# Mutating a minibinder against a bacterial DUF3368 domain-containing protein

Target sequence: MIVVSDTTPLIGLASIGRLEILKKIFEEVYIPQAVYDETVTHGKVEGKAKQEVEKASWIKVIQVKDQLAVNLLLDEMDLGEVETIVLAVEMKAEWVLMDEKKGRRKLSQLDIPKIGTIGILLKAKQLKYIPSLRAEIENLQKIGFSISQTVIDEVLKIARE

Starting binder: QHHRASSSEADAFIRYLLSLPFRSFVAYYRRNARELLRIARGVSSERDRFIFEFRVLAYILDDDGAFDDDDDDDDDRRRRFRLLQ

In silico complex, binder last:
């Protein structure tokens, strides 16, 4: 299964101590260089997300080849999102981990399945990798994730919480 | 008589659905969700059942229309910026 991730799911999961969920669910995750730079190279020196992503040997950094496609999309969204989408097309990714609305909209136009940080945690709850989805949502809110109440209500209902 | 497909029939049908473009999978799921969920429980391939269930989840959480026309692009960028600080 080929899975490509944007920055926000990595930072969110790492900051709440749950980055390992991605390994349990997907075994390996691919990221473009721009996502690695945002999380590790330019990340806070003592930041938890930088430390956890840098140590994760199951996160593979892949260079995007189609620089023309990258340049054409840069007017619409940030480099991290652009490289994530282009890499997903190049690798024929089965899934893209993406929270940002512009990126999610583009993936829908390309008919590429996507899932965000909350959906990953819901799946982890269904697989019994975490005991409480509600607790993880609260932890995300504490670190500054802005999550719509509609999404929270929906995922908690699915989780039977 | 059971209404439920045999394991080999369930495996073949689910594999067919997973070979479709995602939007075609979604269109079929929207019309047949209850039956497909029953069929998927009979799938012997754990990998195919996992992929099927995850596609359903991606569709359910792909909030097409609920946040349409929302101006949250600036909020998404600010959220990402806050997390990196």
């Amino acid at each position: 299964m080929i899975v490509v991730s944007d920055t926000t799911p990595l930072i969110g999961l790492a900051s709440i101590g749950r980055l390992e969920i991605l390994k349990k669910i997907f075994e390996e995750v691919y990221i473009p260089q721009a996502v690695y730079d945002e999380t590790v190279t330019h990340g806070k020196v003592e930041g938890k997300a930088k430390q956890e992503v840098e140590k994760a040997s199951w996160i593979k950094v892949i260079q995007v080849k189609d620089q023309l496609a990258v340049n054409l999309l840069l007017d619409e969204m940030d480099l991290g999102e652009v490289e994530t989408i282009v890499l997903a097309v190049e690798m024929k990714a089965e899934w893209v981990l993406m929270d940002e609305k512009k990126g999610r909209r583009k993936l829908s136009q390309l008919d590429i399945p996507k899932i965000g940080t909350i959906g990953i945690l819901l799946k982890a709850k269904q697989l019994k990798y975490i005991p409480s989805l509600r607790a993880e949502i609260e932890n995300l809110q504490k670190i500054g994730f802005s999550i719509s109440q509609t999404v929270i209500d929906e995922v908690l209902k699915i989780a039977r919480e | 008589q059971h209404h439920r497909a045999s394991s080999s029939e369930a495996d073949a049908f689910i594999r067919y659905l997973l070979s479709l473009p995602f939007r075609s999978f979604v269109a079929y799921y929207r019309r047949n969700a209850r039956e497909l969920l029953r069929i998927a429980r009979g799938v012997s391939s754990e990998r195919d059942r996992f992929i099927f269930e995850f596609r359903v989840l991606a569709y359910i959480l792909d909030d097409d229309g609920a946040f349409d026309d929302d101006d949250d692009d600036d909020d998404d960028r600010r959220r990402r910026f806050r997390l990196l600080q």

All structures and outcomes here are computed, with no binding measurements behind them.

## Helix 3 and the target surface around K123

The first mutant is L57→H/D76→P. In the binder's helix 3, L57 rests against target I115, L122 and K123, while D76 in helix 4 has no lasting contact. Predicted binding is far worse than for the starting design, which remains the incumbent. No reliable pose emerges. Histidine may suit that greasy patch poorly, and proline may disrupt helix 4.

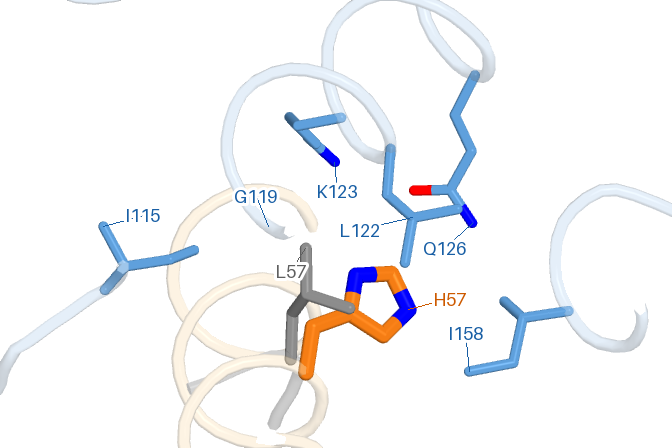
L57→H near target I115, L122 and K123, with the old side chain gray, the new one orange and target residues blue. Here and below, any dashes link polar atoms that lie close in one sampled model; a bond that most other predictions lack is treated as absent in the text.

E53→K/R55→A changes the binder's salt bridge partner for target K123 and a residue lying against target W95. The pair produces a large predicted loss in binding. The binder cannot be placed with confidence, plausibly because lysine now faces lysine and alanine covers less of the tryptophan.

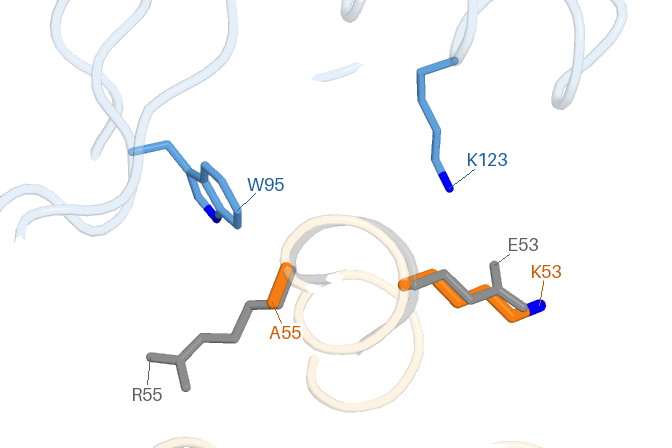
E53→K/R55→A with target W95 and K123.

In F54→Q/D72→G, the original F54 touches target F26, W95, I115 and K123, while loop residue D72 has no regular partner. Introduce these and you get a modelled decline. Q54 hydrogen-bonds to the backbone of target G119 but loses F26 and K123, and the binder shifts, giving up contacts with target D111 and P113. The hydrogen bond probably cannot repay the lost hydrophobic packing.

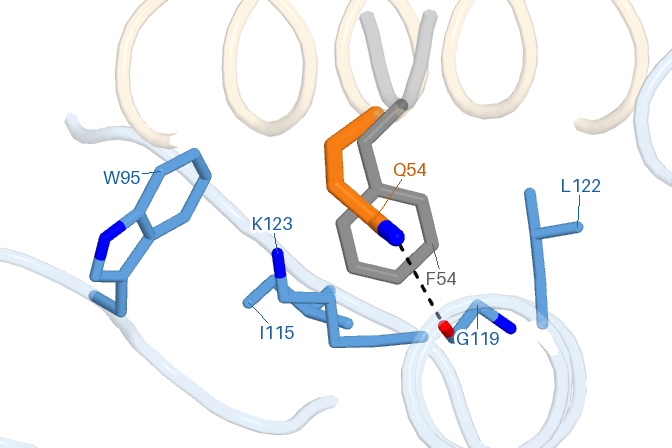
F54→Q near target W95, I115 and G119, with the old binder overlaid on the new pose.

L57→V/L61→V shortens both the leucine beside target L122 and L61, which touches target V155 and hydrogen-bonds through its backbone to target R104. This mutant is predicted to underperform the incumbent. Both valines meet target G119, but V57 loses target I115 and K123, and the backbone bond disappears. Valine's shorter reach or weaker helix preference may outweigh the contacts gained nearby.

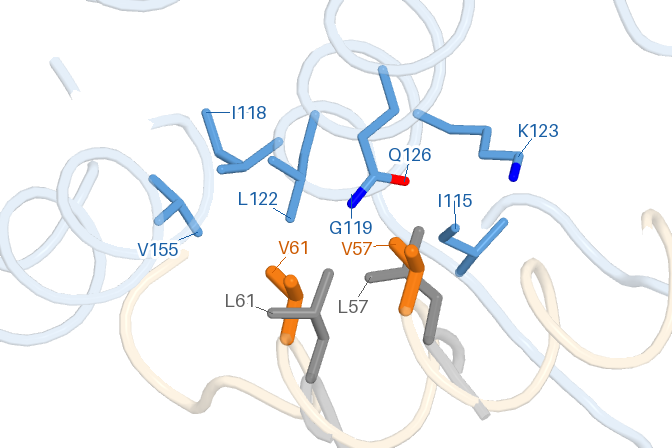
L57→V/L61→V among target I115, G119, L122 and V155.

L61→Q/F67→Y changes that same L61 along with a loop residue that grazes target K101. Computed binding is far weaker than the incumbent's. There is no dependable pose to inspect, though a polar amide may be unwelcome beside target V155, and the tyrosine could also contribute.

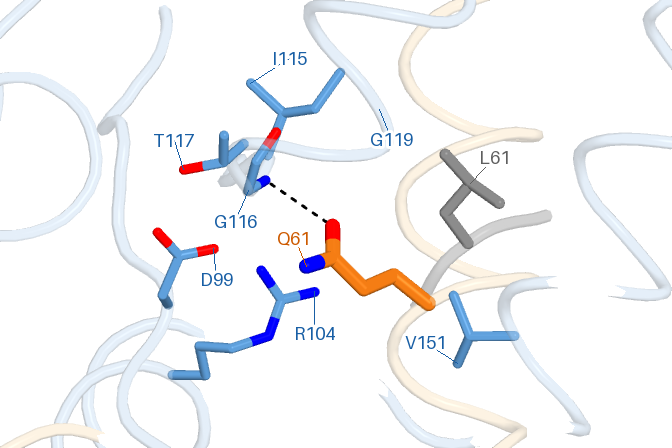
L61→Q near target R104, I115 and G119.

F54→L/L84→V alters the ring lying against target F26 and W95, plus a helix 4 residue that brushes target K44. Together they produce a predicted gain, and this mutant becomes the incumbent. L54 keeps target F26, W95 and K123. In the shifted pose, binder F81 reaches target I118, although positions 54 and 57 lose target I115 and L61 loses its backbone bond. Leucine may fit the hydrophobic patch more comfortably, but the two mutations cannot be separated.

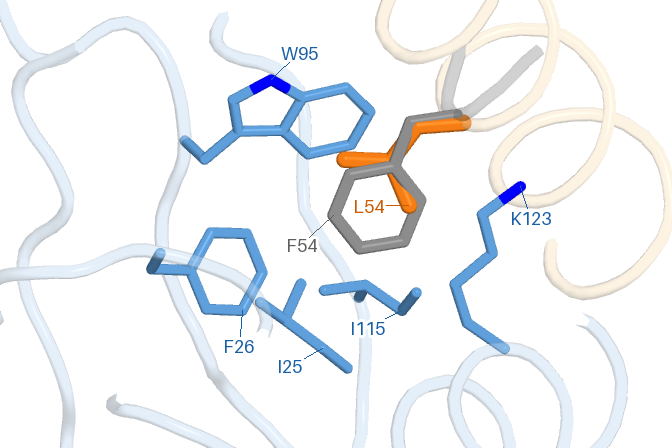
F54→L among target F26, W95, I115 and K123.

## The loops, helix 4 and the helix 3 face

H3→V/D63→E changes two binder loop residues, neither in sustained contact with the target. Introduce them and you get essentially no shift in predicted binding. E63 reaches target R104 while binder F81 leaves target I118, perhaps an even trade.

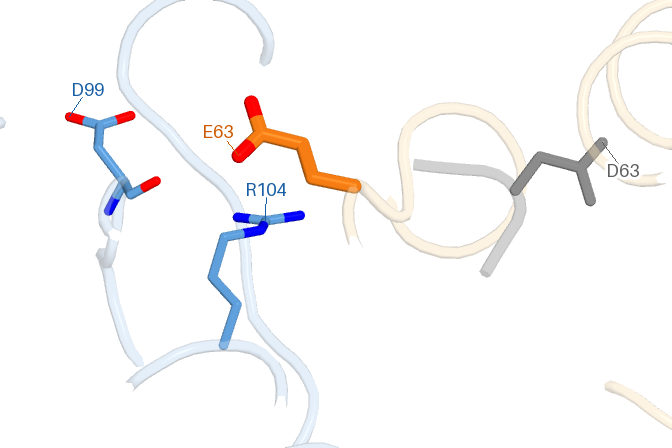
D63→E near target D99 and R104, with the old binder overlaid on the new pose.

Next is L61→M/R80→F. In the incumbent, L61 only skims target G119, L122, V155 and I158, and R80 skims target I147, S148 and V151. The mutant underperforms in modelled binding. M61 recovers the backbone bond to target R104, and F80 settles against target I11, I143, G144 and F145, while binder F81 loses target I118. These mostly added contacts do not explain the decline.

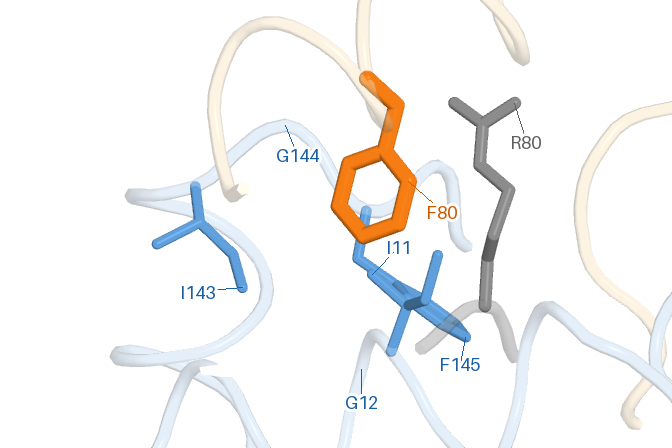
R80→F near target I11, I143 and F145, with the old binder overlaid on the new pose.

A58→P/R77→S replaces a helix 3 alanine that sits against target W95 and a helix 4 arginine with no consistent contact. Expected binding is far below the incumbent's. No trustworthy pose results. Proline is the likelier cause, since it lacks a backbone NH and could distort the main contact helix.

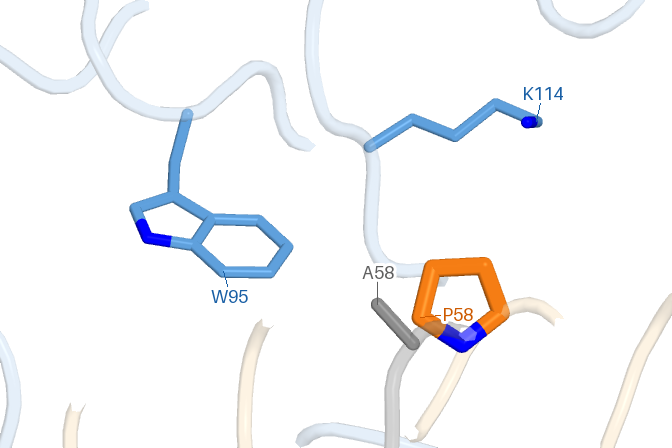
A58→P beside target W95 and K114.

In P21→K/L83→T, binder P21 grazes target D111, and binder L83 lies against target T8, D99 and F145. The pair produces about no net change in predicted binding. K21 still grazes the same aspartate, and T83 makes only light contact. Its neighbors may compensate as the pose shifts, with binder R82 meeting target F145 and binder V84 meeting target D99 and T117.

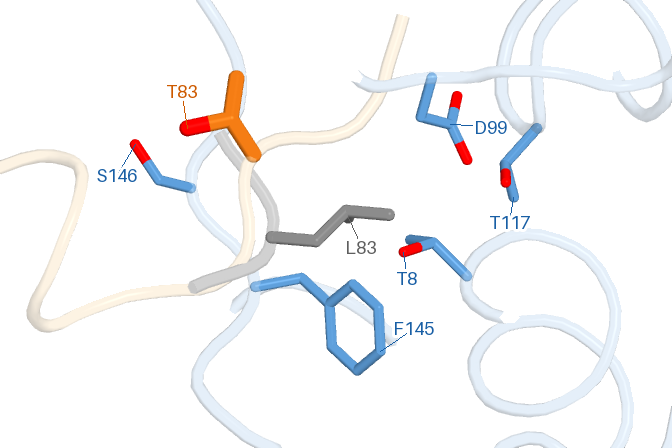
L83→T near target T8, D99, F145 and S146.

L57→F/L83→I changes that same helix 4 leucine along with L57, which currently touches target L122 and K123. Make both mutations and computed binding declines. F57 extends to target Q126 and I158, while I83 loses steady contact. The ring may be bulky enough to displace the binder, though the loss at position 83 could also matter.

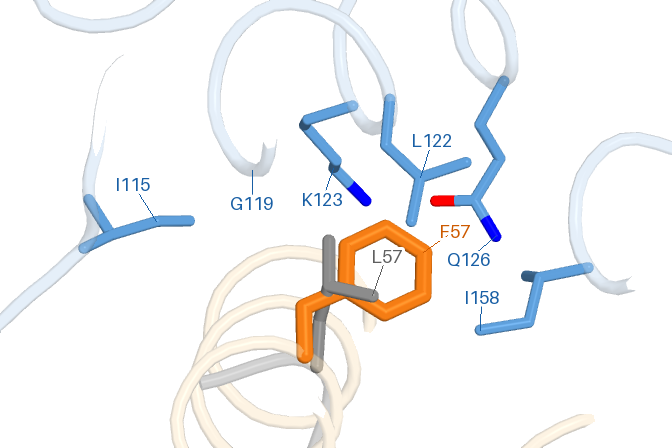
L57→F among target L122, K123, Q126 and I158.

R47→E/L54→I alters binder R47, which brushes target M1, and L54, seated against target F26, W95 and K123. This mutant is predicted to fall far short of the incumbent. Its placement is uncertain, so contacts offer no explanation. Isoleucine's branching near the backbone may fit this site badly, or the charge reversal may be costly.

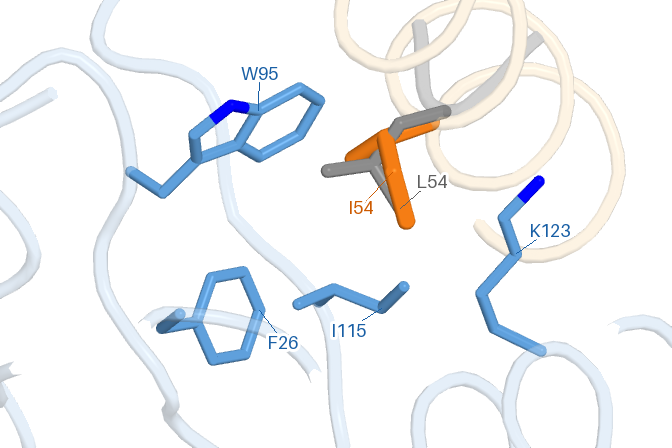
L54→I among target F26, W95, I115 and K123.

R78→L/R79→K changes two helix 4 arginines that lightly touch target V151, with R78 also grazing target S148. Predicted binding is about equal to the incumbent's. Neither replacement holds a contact, and binder F81 leaves target I118, suggesting that these peripheral interactions matter little.

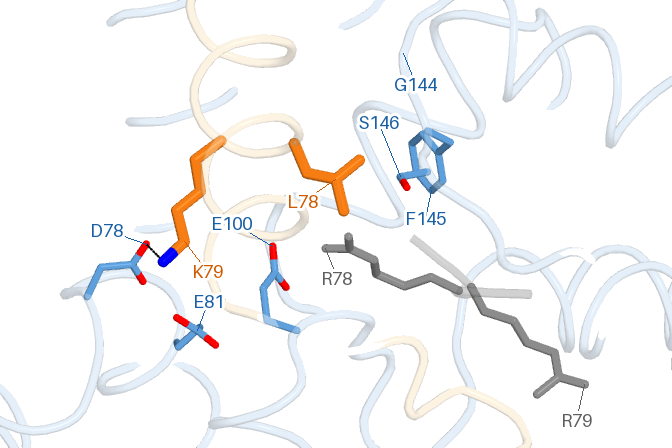
R78→L/R79→K with target E100, F145 and S146, the old binder overlaid on the new pose.

## Helix 3 along target I25, W95 and G119

L57→I/D63→E changes the leucine against target L122 and K123, and the loop aspartate that lacks a regular partner. The pair produces a gain in modelled binding and is carried forward as the incumbent. I57 adds target G119, and E63 brushes target R104 and V151. Helix 3 resettles, with I51 meeting target M1, L54 regaining target I115 and L61 restoring its backbone bond to target R104. Since D63→E made little difference alongside H3→V, isoleucine's fit is the likelier source, though it is never tested alone.

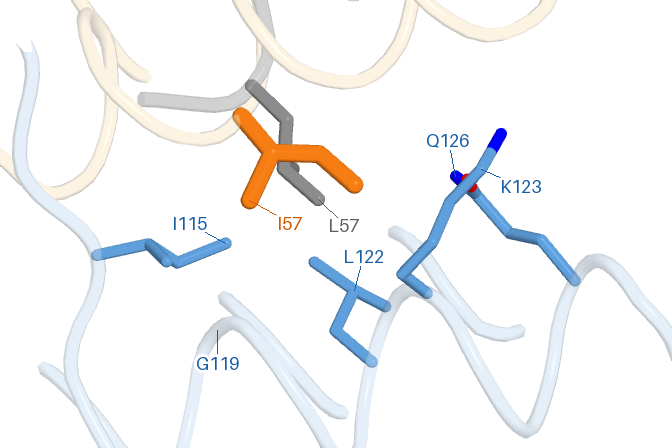
L57→I among target G119, L122 and K123.

In F50→L/A58→N, the original F50 covers target I25, K123 and L127, and binder A58 adjoins target W95. Introduce both and you get a steep predicted decline. L50 trades target L127 for M1, and N58 stays beside the tryptophan, but binder L54, I57 and L61 lose their newly gained contacts. A smaller anchor at 50, a larger polar group at 58, or both may unseat the helix.

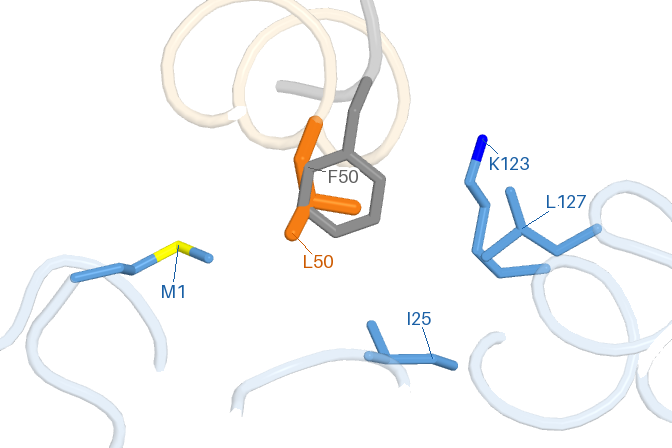
F50→L near target M1, I25, K123 and L127.

I57→N/A66→N replaces the isoleucine against target G119, L122 and K123, plus a loop alanine with no persistent contact. The mutant is expected to bind less well than the incumbent. N57 keeps target L122 and hydrogen-bonds to Q126 but loses G119 and K123, while binder F81 leaves target E154 and I158. As at position 54, a hydrogen bond seems a poor substitute for nonpolar packing.

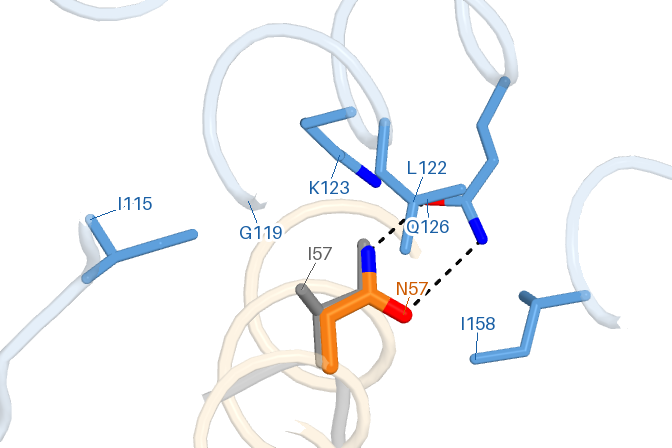
I57→N among target G119, L122, K123 and Q126.

## What the target wants at this interface

The best design carries F54→L/L57→I/D63→E/L84→V and is predicted to bind far better than the start, with a confidently modelled interface.

Final binder: QHHRASSSEADAFIRYLLSLPFRSFVAYYRRNARELLRIARGVSSERDRFIFELRVIAYILDEDGAFDDDDDDDDDRRRRFRLVQ

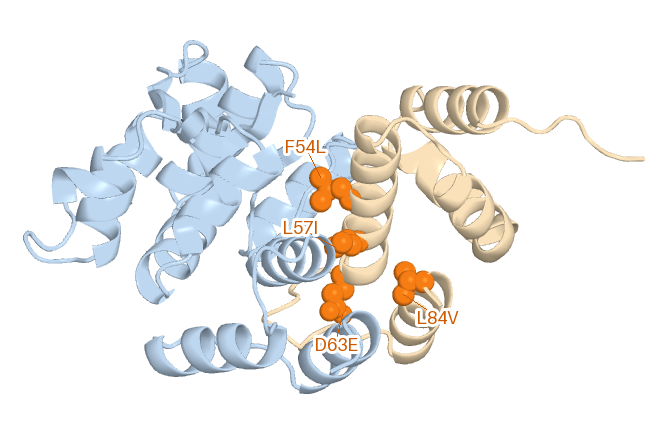
The final complex, with the target pale blue, the binder pale orange and side chains that differ from the start as orange spheres.

The predictions favor a hydrophobic face on binder helix 3. That means phenylalanine at 50 against target I25 and L127, leucine at 54 against target F26, W95 and I115, and isoleucine at 57 against target G119 and L122. They also favor a small alanine at 58 beside target W95, and leucine at 61 against target I118 and V155. Because the mutations come in pairs, each preference is an inference.

Around that face, binder E53, D62 and D68 form salt bridges with target K123, K114 and K101, respectively, so acidic side chains look appropriate there. Binder F22 and R23 hold target D111 through backbone hydrogen bonds, binder F67 covers target D99 and F145, and binder F81 and V84 meet target I158.

The predictions disfavor mutants that put polar residues at binder positions 54, 57, 58 or 61, proline within a helix, or reversed charges at 47 or 53. Shape appears to matter too, as mutants with valine or phenylalanine at 57, or isoleucine at 54, lose ground. Binder positions 3, 21, 78 and 79 look more tolerant, and extra peripheral contacts alone are no assurance of better predicted binding.